# Mutations in an antibody Fv against a cold shock domain-containing protein

Target, a cold shock domain-containing protein: MKGTVKFFNEMKGFGFIAAEDGKEYFVHQSDLEEGLRLSEDDTVVFDVEEGDRGPKATNVKKDDSAE

Starting antibody Fv, with HC for the heavy-chain domain and LC for the light-chain domain, each numbered sequentially: VH: QVQLQESGPGLVKPSETLSLTCTVSGGSISNSKYNWGWIRQPPGKGLEWIGSIDYSGRTQYNPSLKSRVTISVDTSKNQFSLKMNSMTAADTAVYYCAREPLYYESGGDIDPLNAFGYWGQGTLVTVSS VL: QSALTQPPSVSGAPGQRVAISCTGSSAFDSPWGYIHWYQQLPRTAPKLLIYGGNKRPSGVPDRFSGSQSGTSASLVITGLQPEDEADYFCQSIPYPSLDDVFGTGTKVTVL

Co-folded model of the target and the binder:
């Protein structure tokens, strides 16, 4: 799944991804590729899981332009 | 068991800088699961979050106070500190330090928590005119 | 900054039920924006009473319960006891700032 980071708050350890399917996906800091730091408007790739409070992103990686 | 204790002067002159330190015992400030916060309460009034810091020195501040607040961490001493410039009578309050977990685990899910589970006993700071 | 509004006071007789509301603006209407509750006994530090909207830390009696829907939350005390006379604060984080925000506070009086 591809998406664009809506925001990521490093102090709170979470954010949201606006995905290509039109949905927003919760992302927790522990589900980021090691050393990855997200900023608003970063393009990412991720896996989708269903959580108790809605859809979430796992295995989040930066989607470089070279892909 | 984690314990937090505030220390610093109880009296500050108007326009001067408040400096407080929170000492953490029974746990490590370097634990990446937690943020460390400062909260204040004017006498007879409610709680106001001042700001928080993590082990690496990243901070977030209450926007209404941000221009005059600095929070710092010293992991070697297991301490974090508050400096607040330009104190006025309106800044007279009990100042608390507290631990804020980033998340909790429930049924295989990770949820943001942002609750303050451990507090210091508080220290009264009076700004004398 | 966004606010969480609580009634200034509520009261009840021993053994009765009291409820405390906590209401925020749409900034608090997030599926991940949990409401937490604190009890503050006179001249003491706040104590975490309810977290994650409805969960009790170890040692908190089951007569305290929380619920949350949208931008509103409720703390309920059943079987009210004299030692429950305290100030109660809610707390959450608004979107998008994620600043920590405490509610205006509610004094519970036991008659």

Every structure and every outcome here is computed; none of it is measured in an assay.

## HC Ser52Asn + HC Arg58Leu

Q: Both positions sit in CDR-H2. What happens when Ser52 becomes a larger amide and Arg58 gives up its charge for a greasy side chain?

A: Predicted affinity stays about level, so the parent sequence is unchanged. HC Arg58 lies against target Glu10 and forms a salt bridge with it. Leu58 loses that bridge but rests against both Glu10 and Met11, and Asn52 now touches Met11 as well, while HC Asp54 lets go of it. Probably the added nonpolar contact offsets the lost charge pairing.

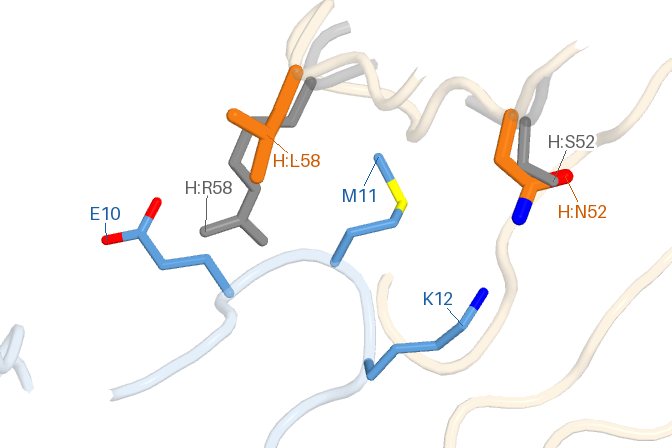
HC Arg58Leu and HC Ser52Asn in close-up, with the old side chains in gray, the new ones in orange and target residues Glu10, Met11 and Lys12 in blue. Here and below, any dashes link polar atoms that lie close in one sampled model; the description keeps to bonds found in a majority of the models.

## HC Ile53Trp + HC Asp109Asn + LC Trp32Tyr

Q: One mutation falls in each of CDR-H2, CDR-H3 and CDR-L1. How does the parent sequence take a bulkier residue 53, a neutral residue 109 and a smaller aromatic ring at LC 32?

A: Predicted affinity falls, and the parent sequence stays as it is. The model no longer settles on a reliable binding pose, so there are no new contacts to compare. In the parent, HC Asp109 pairs with target Lys56, and LC Trp32 covers Phe16, Phe26 and Arg53. Asn lacks the charge and Tyr offers less surface, which may both hurt, but the three mutations cannot be separated.

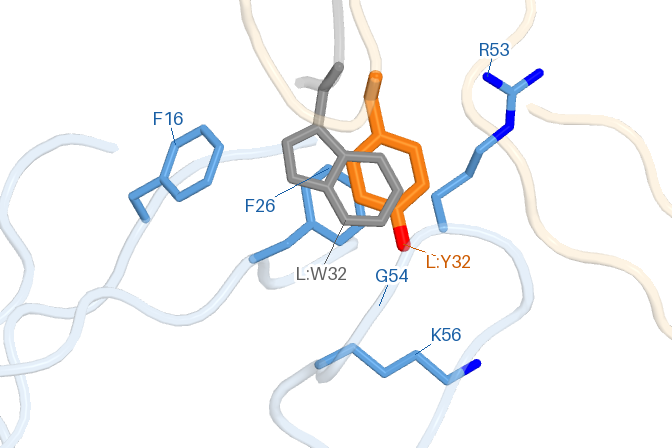
LC Trp32Tyr in close-up, with target residues Phe16, Phe26, Arg53, Gly54 and Lys56.

## LC Ser30Asn

Q: This single mutation in CDR-L1 swaps one small polar residue for a slightly larger one. Does it matter?

A: The variant is about as likely to bind as the parent sequence, by the model, and is not carried forward. Ser30 only grazes target Arg53, and Asn30 makes no lasting contact. Neighbors shift a little: LC Pro31 meets Phe16, LC Tyr95 meets Lys6, and the backbone of LC Ser97 hydrogen-bonds to Asn9. A residue with so little contact probably has little to lose.

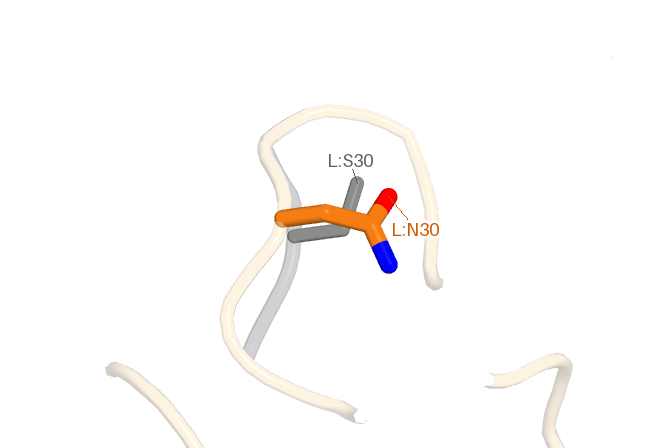
LC Ser30Asn in close-up; no target residue is close enough to be drawn.

## HC Asn35Phe + HC Ile110Leu

Q: CDR-H1 exchanges a polar amide for an aromatic ring, while CDR-H3 trades one greasy residue for another. What does the model make of the pair?

A: It predicts weaker binding, with no dependable pose, and the parent sequence stands. HC Asn35 hydrogen-bonds to the backbone of target Met11 and lies against that residue; HC Ile110 rests on His28. Phe cannot supply the side-chain hydrogen bond, a plausible reason for the drop, though Ile110Leu is not tested apart from it.

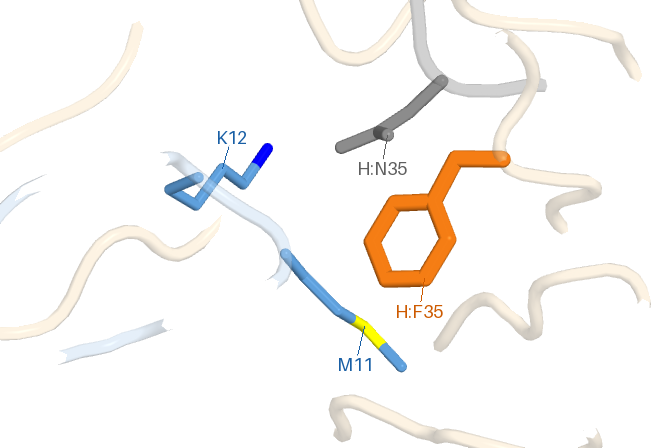
HC Asn35Phe in close-up, with target residues Met11 and Lys12.

## HC Arg58Pro + HC Asp109Gly

Q: Two charged residues, one in CDR-H2 and one in CDR-H3, give way to small uncharged ones. Can the interface do without them?

A: This variant is less likely to bind, by the model, and is set aside. In the parent sequence, HC Arg58 pairs with target Glu10 and HC Asp109 with Lys56. The modelled pose of the variant is too uncertain to read. Pro and Gly remove the charges and also leave little side chain to reach the target, which may be why this pair fares worse than Arg58Leu did in its own pairing.

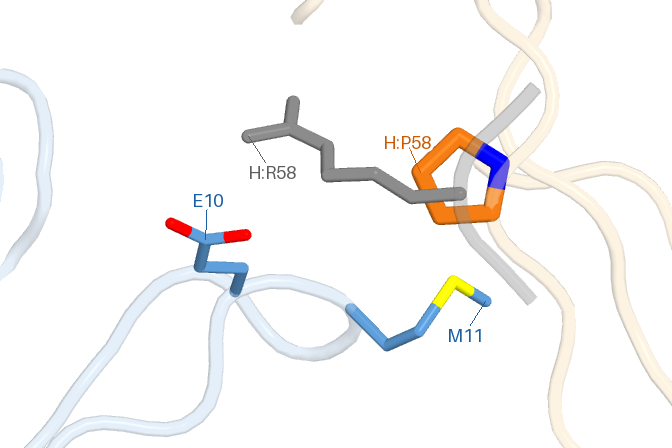
HC Arg58Pro in close-up, with target residues Glu10 and Met11.

## HC Asn35Ser + HC Arg58Thr + LC Tyr95Phe + LC Leu98Asn

Q: Four contact positions change at once, two in the heavy chain and two in CDR-L3. Where does that leave the variant?

A: Predicted affinity is lower, and none of the four is kept. LC Leu98 lies against target Phe7, Asn9, Lys12 and Phe14, and LC Tyr95 touches Phe7 while hydrogen-bonding to Lys6. With no trustworthy pose for the variant, the contacts that replace these are unknown. Polar Asn suits a greasy patch less well than Leu, but any of the four could be responsible.

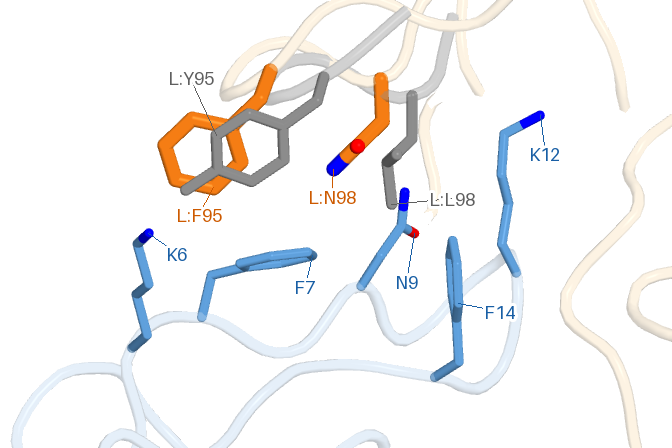
LC Leu98Asn and LC Tyr95Phe in close-up, with target residues Lys6, Phe7, Asn9, Lys12 and Phe14.

## HC Ser52Arg + HC Ile53Trp + LC Tyr95Leu + LC Leu98Lys

Q: CDR-H2 receives a positive charge and a large ring, while CDR-L3 loses a ring and gains another positive charge. How does the model respond?

A: Predicted affinity decreases, and the parent sequence holds its place. Again the model commits to no pose. HC Ser52 and HC Ile53 only brush target Met11 beforehand, whereas both LC residues make real contacts. Lys98 would bring a positive charge to a spot where Leu98 touches target Lys12, so repulsion is a reasonable suspicion, not an isolated cause.

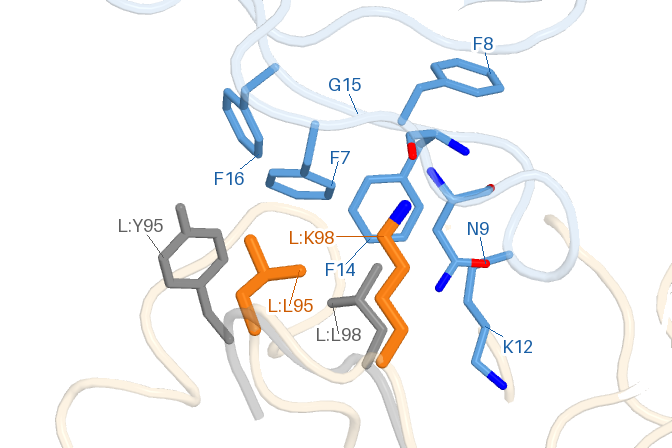
LC Leu98Lys and LC Tyr95Leu in close-up, the variant laid onto the earlier design's pose, with target residues Phe7, Phe8, Asn9, Lys12, Phe14, Gly15 and Phe16.

## HC Asn35Tyr + HC Ser106Met

Q: Tyr at CDR-H1 position 35 is large but still able to hydrogen-bond, and Met enters CDR-H3 at 106. Is that enough?

A: By the model, this variant is less likely to bind, and the parent sequence remains. The old Asn35 bonds to the backbone of target Met11, while HC Ser106 merely skims Asp52. No firm pose shows what Tyr35 does. Its bulk may not fit where Asn sits, although Ser106Met could share the blame.

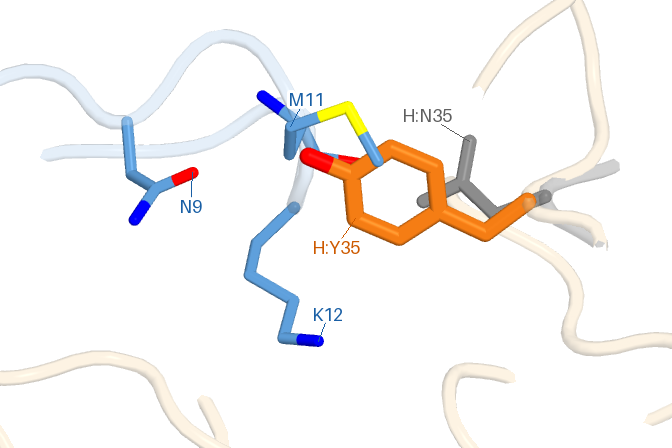
HC Asn35Tyr in close-up, the variant laid onto the earlier design's pose, with target residues Asn9, Met11 and Lys12.

## HC Asp109Tyr + HC Pro112Val + HC Gly117Asp + LC Gly33Leu

Q: Three mutations fall in CDR-H3 and one in CDR-L1, where Gly33 gains a greasy side chain. What is the combined effect?

A: Predicted affinity rises, and all four mutations enter the parent sequence. HC Tyr109 gives up the salt bridge with target Lys56 but hydrogen-bonds to the backbone of Glu50 and rests against Gly51 and Asp52. HC Val112 keeps Pro112's contacts with Phe14 and Phe26, and LC Leu33 reaches Phe14. HC Asp117 touches nothing, and LC Tyr95 loses its bond to Lys6. Added nonpolar contact may help, but the gain belongs to the group.

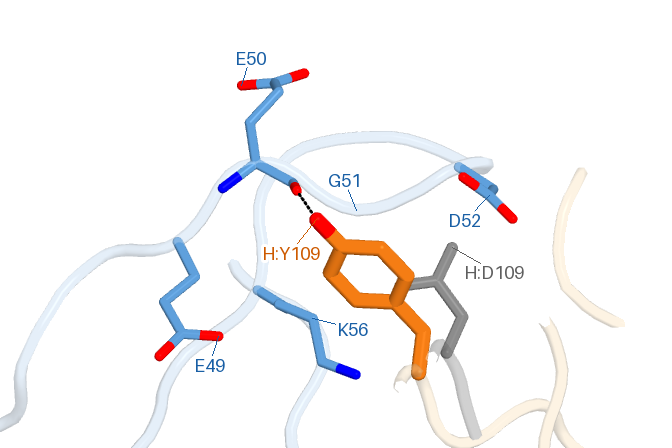
HC Asp109Tyr in close-up, with target residues Glu49, Glu50, Gly51, Asp52 and Lys56.

## HC Tyr103His + LC Tyr34Asn + LC Asp100Glu

Q: Each replacement keeps some of the old character: a ring in CDR-H3, a polar group in CDR-L1, a negative charge in CDR-L3. Does the new parent sequence notice?

A: Hardly; predicted affinity is about the same, and none of the three is adopted. HC His103 still lies against target His28, LC Asn34 still hydrogen-bonds to Arg53, and LC Glu100 still pairs with Lys12. The likely reason is that each newcomer preserves the main interaction.

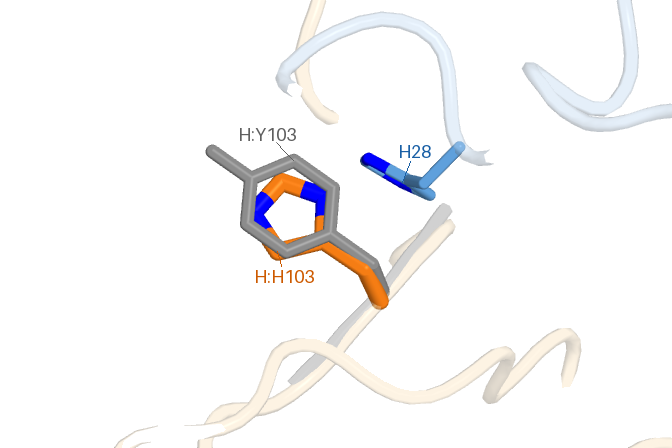
HC Tyr103His in close-up, with target residue His28.

## HC Tyr109Asp + HC Asp111Glu + LC Tyr34Phe + LC Leu98Gly

Q: Here HC 109 returns to its original Asp, HC 111 lengthens, LC 34 loses its hydroxyl and LC 98 loses its side chain. What does the model predict?

A: Binding is predicted to be roughly as strong as before, and the parent sequence does not change. HC Asp109 sits near target Asp52, an unfavorable like charge, and LC Gly98 barely reaches Asn9 and Lys12. LC Phe34 still covers Arg53. Elsewhere LC Trp32 gains Lys56, and LC Tyr95 recovers its bond to Lys6; these gains may balance the losses.

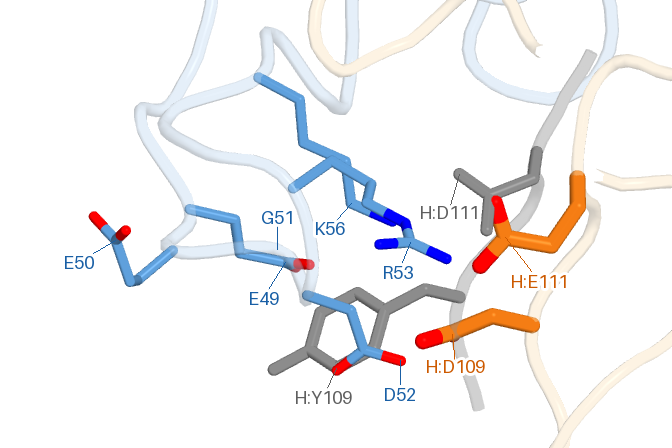
HC Tyr109Asp and HC Asp111Glu in close-up, with target residues Glu49, Glu50, Gly51, Asp52, Arg53 and Lys56.

## HC Tyr109Asp + HC Val112Pro + HC Asp117Gly

Q: These mutations restore the three original CDR-H3 residues and leave LC Leu33 in place. How much is lost or gained?

A: Little either way: predicted affinity is about level, and the parent sequence keeps its newer residues. HC Asp109 regains the salt bridge with target Lys56, and Pro112 touches Phe14 and Phe26 just as Val112 does. Since only LC Leu33 now separates this variant from the starting design, the earlier predicted gain seems to lean on Gly33Leu, within the limits of so coarse a comparison.

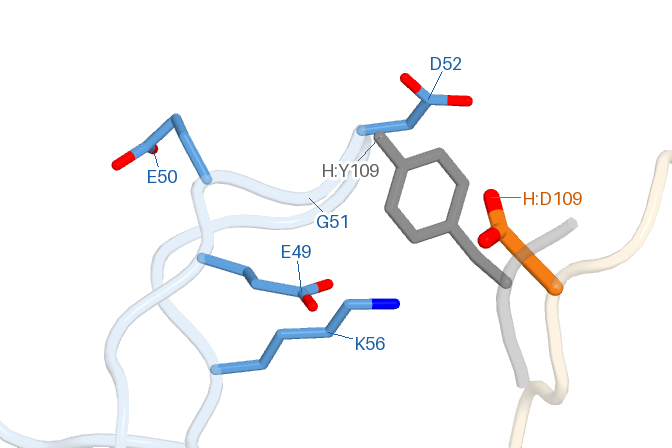
HC Tyr109Asp in close-up, with target residues Glu49, Glu50, Gly51, Asp52 and Lys56.

## HC Thr59Leu + HC Tyr103His

Q: CDR-H2 gains a greasy residue at 59, and His appears again at CDR-H3 position 103. Does this pairing shift the prediction?

A: The variant is neither more nor less likely to bind, by the model, so the parent sequence carries on. HC 59 only grazes target Met11 with either residue, and His103 meets His28 as Tyr103 does. Unchanged contacts fit an unchanged prediction.

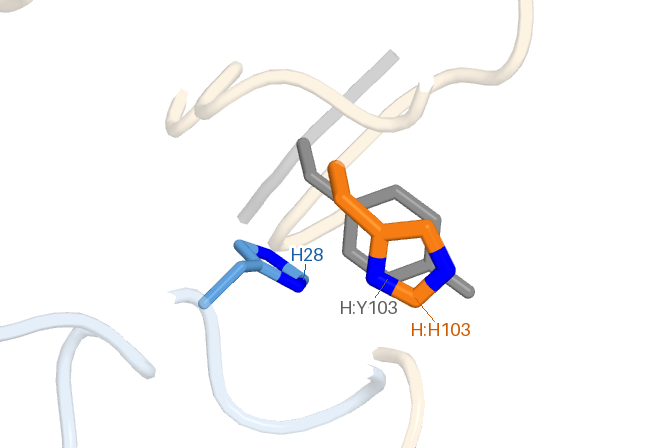
HC Tyr103His in close-up, with target residue His28.

## HC Pro101Leu

Q: Pro101 lies in CDR-H3 and touches nothing on the target. What can replacing it with Leu do?

A: Predicted affinity increases by a large margin, and Leu101 joins the parent sequence. As a lone mutation, it owns the result. Leu101 itself makes no target contact either. Around it, the backbone of HC Val112 hydrogen-bonds to target Arg53, LC Pro31 rests on Arg53, LC Tyr95 recovers Lys6, and HC Asp111 moves away from like-charged Asp52. Leu is more flexible than Pro and might let the loop settle differently, but the contacts do not prove it.

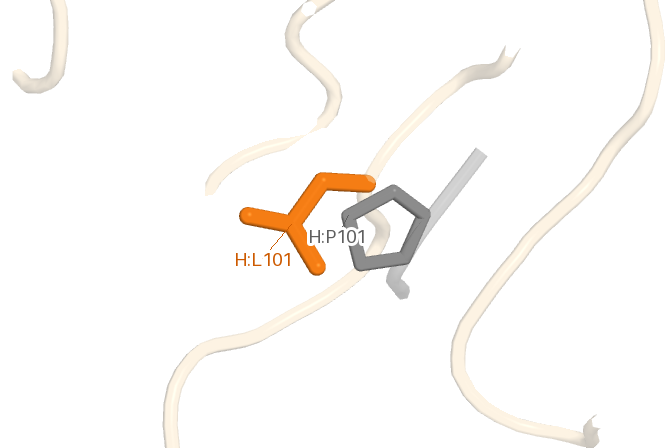
HC Pro101Leu in close-up; no target residue is close enough to be drawn.

## LC Tyr34Met + LC Tyr95Phe

Q: Two light-chain tyrosines lose their hydroxyls, one in CDR-L1 and one in CDR-L3. Are those groups needed?

A: Apparently not here: predicted affinity holds steady, and the parent sequence is retained. LC Met34 still covers target Arg53. LC Phe95 loses the hydrogen bonds to Lys6 and Glu24 but sits against Phe7, Phe14 and Phe16. Its aromatic ring probably makes up for the missing polar contacts.

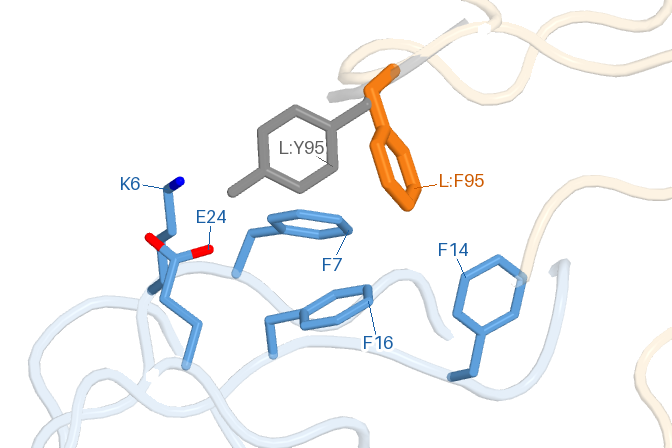
LC Tyr95Phe in close-up, with target residues Lys6, Phe7, Phe14, Phe16 and Glu24.

## HC Tyr55His

Q: In CDR-H2, one aromatic residue replaces another at a position away from the target. Is there an effect?

A: The model sees no real difference in affinity, and the parent sequence keeps Tyr55. Neither residue makes a lasting target contact, which fits the flat prediction.

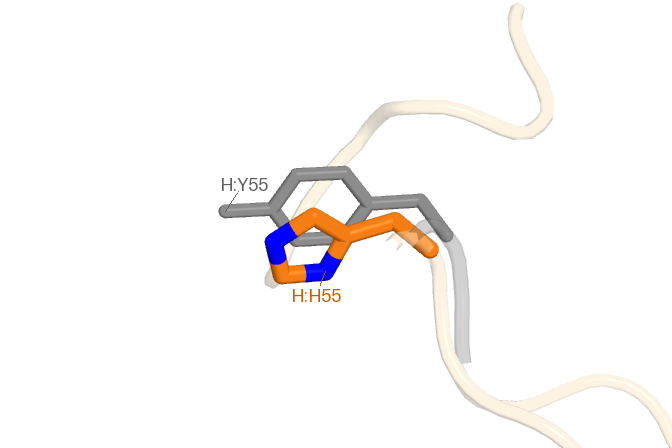
HC Tyr55His in close-up; no target residue is close enough to be drawn.

## LC Ser30Asn + LC Pro94Ala + LC Asp99Leu

Q: Ser30Asn returns, now beside two CDR-L3 mutations at positions that do not touch the target. What does the trio do?

A: It is more likely to bind, by the model, and all three mutations are carried forward. LC Asn30 skims target Phe16 and Glu24, where Ser30 skims only Phe16; Ala94 and Leu99 make no lasting contact. The contacts therefore do not explain the gain, and it cannot be assigned to any one of the three.

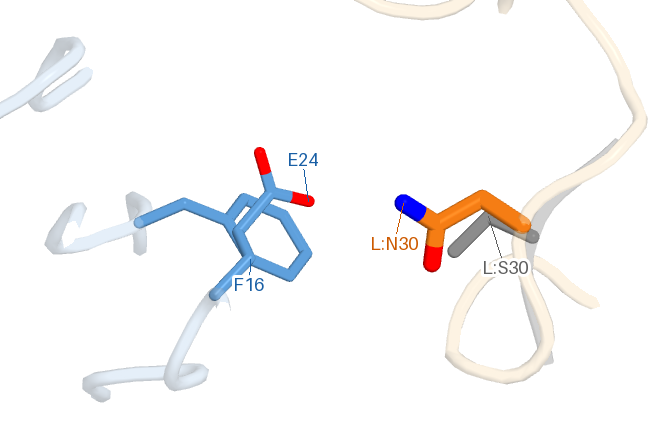
LC Ser30Asn in close-up, with target residues Phe16 and Glu24.

## HC Ile53Gly + HC Ala115Tyr

Q: CDR-H2 loses a side chain at 53, and CDR-H3 gains a large aromatic one at 115. How does the balance fall?

A: Predicted affinity is higher, and both mutations are kept. HC Gly53 just grazes target Met11, as Ile53 does, and HC Tyr115 touches no target residue. Nearby, HC Asn114 now meets Lys12 and the backbone of LC Ser97 bonds to Asn9, while HC Glu100 loses its salt bridge with Lys12. These mixed changes leave the cause open.

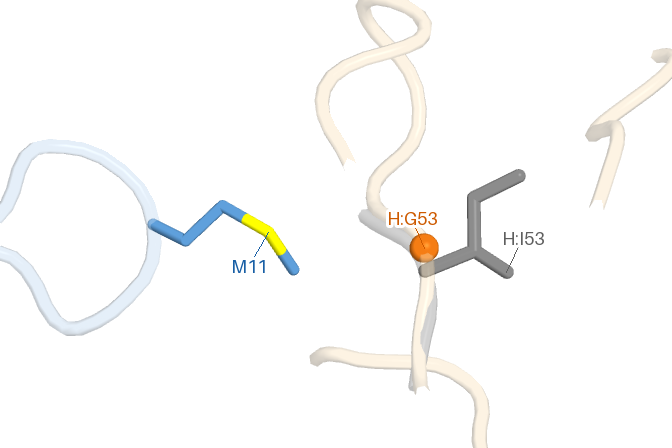
HC Ile53Gly in close-up, with target residue Met11.

## The overall best and what the target wants

The last variant is the overall best, with a predicted affinity far above the starting design's: VH: QVQLQESGPGLVKPSETLSLTCTVSGGSISNSKYNWGWIRQPPGKGLEWIGSGDYSGRTQYNPSLKSRVTISVDTSKNQFSLKMNSMTAADTAVYYCARELLYYESGGYIDVLNYFDYWGQGTLVTVSS VL: QSALTQPPSVSGAPGQRVAISCTGSSAFDNPWLYIHWYQQLPRTAPKLLIYGGNKRPSGVPDRFSGSQSGTSASLVITGLQPEDEADYFCQSIAYPSLLDVFGTGTKVTVL

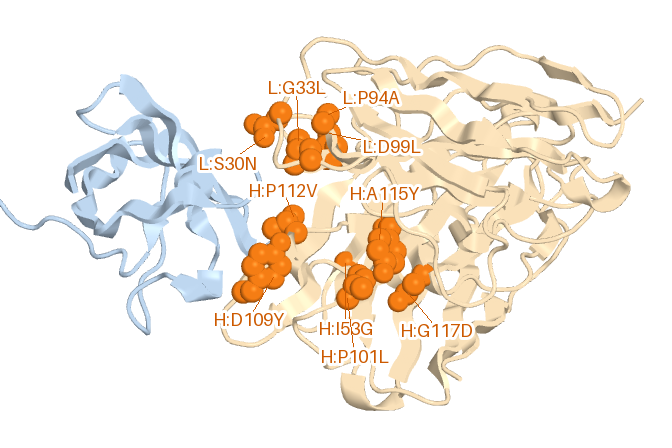
The whole final complex, with the target in pale blue, the binder in pale orange and the side chains that differ from the start as orange spheres.

Q: What do the predictions favor in a binder for this target?

A: They favor greasy and aromatic side chains over the target's phenylalanines. LC Trp32 covers Phe16 and Phe26, LC Leu33 reaches Phe14, and LC Tyr95 rests on Phe7 and Phe16. At LC 95 the ring seems to matter more than the hydroxyl, since Phe holds level in one pairing. LC Leu98 touches Phe7 and Phe14; Asn and Lys there appear only in variants that fall, yet Gly is tolerated in one combination. HC 112 accepts Val or Pro.

Around target Met11, HC Asn35 is the residue to keep: Phe, Ser and Tyr all come with predicted losses, though never alone. HC Arg58 pairs with Glu10, and Leu is a workable substitute, while Pro and Thr appear only in weaker variants.

Charge should complement the target. An acid at LC 100 suits Lys12, whether Asp or Glu. HC 109 takes Tyr or Asp, whereas Asn and Gly occur only in variants that fall. HC 103 accepts Tyr or His against His28, and LC 34 tolerates several side chains against Arg53.

The predictions advise against putting Trp at HC 53, where both attempts fall in company, and against crowding several contact positions with changes at once. They also favor looking beyond the contacts: HC Pro101Leu brings a large predicted gain without touching the target.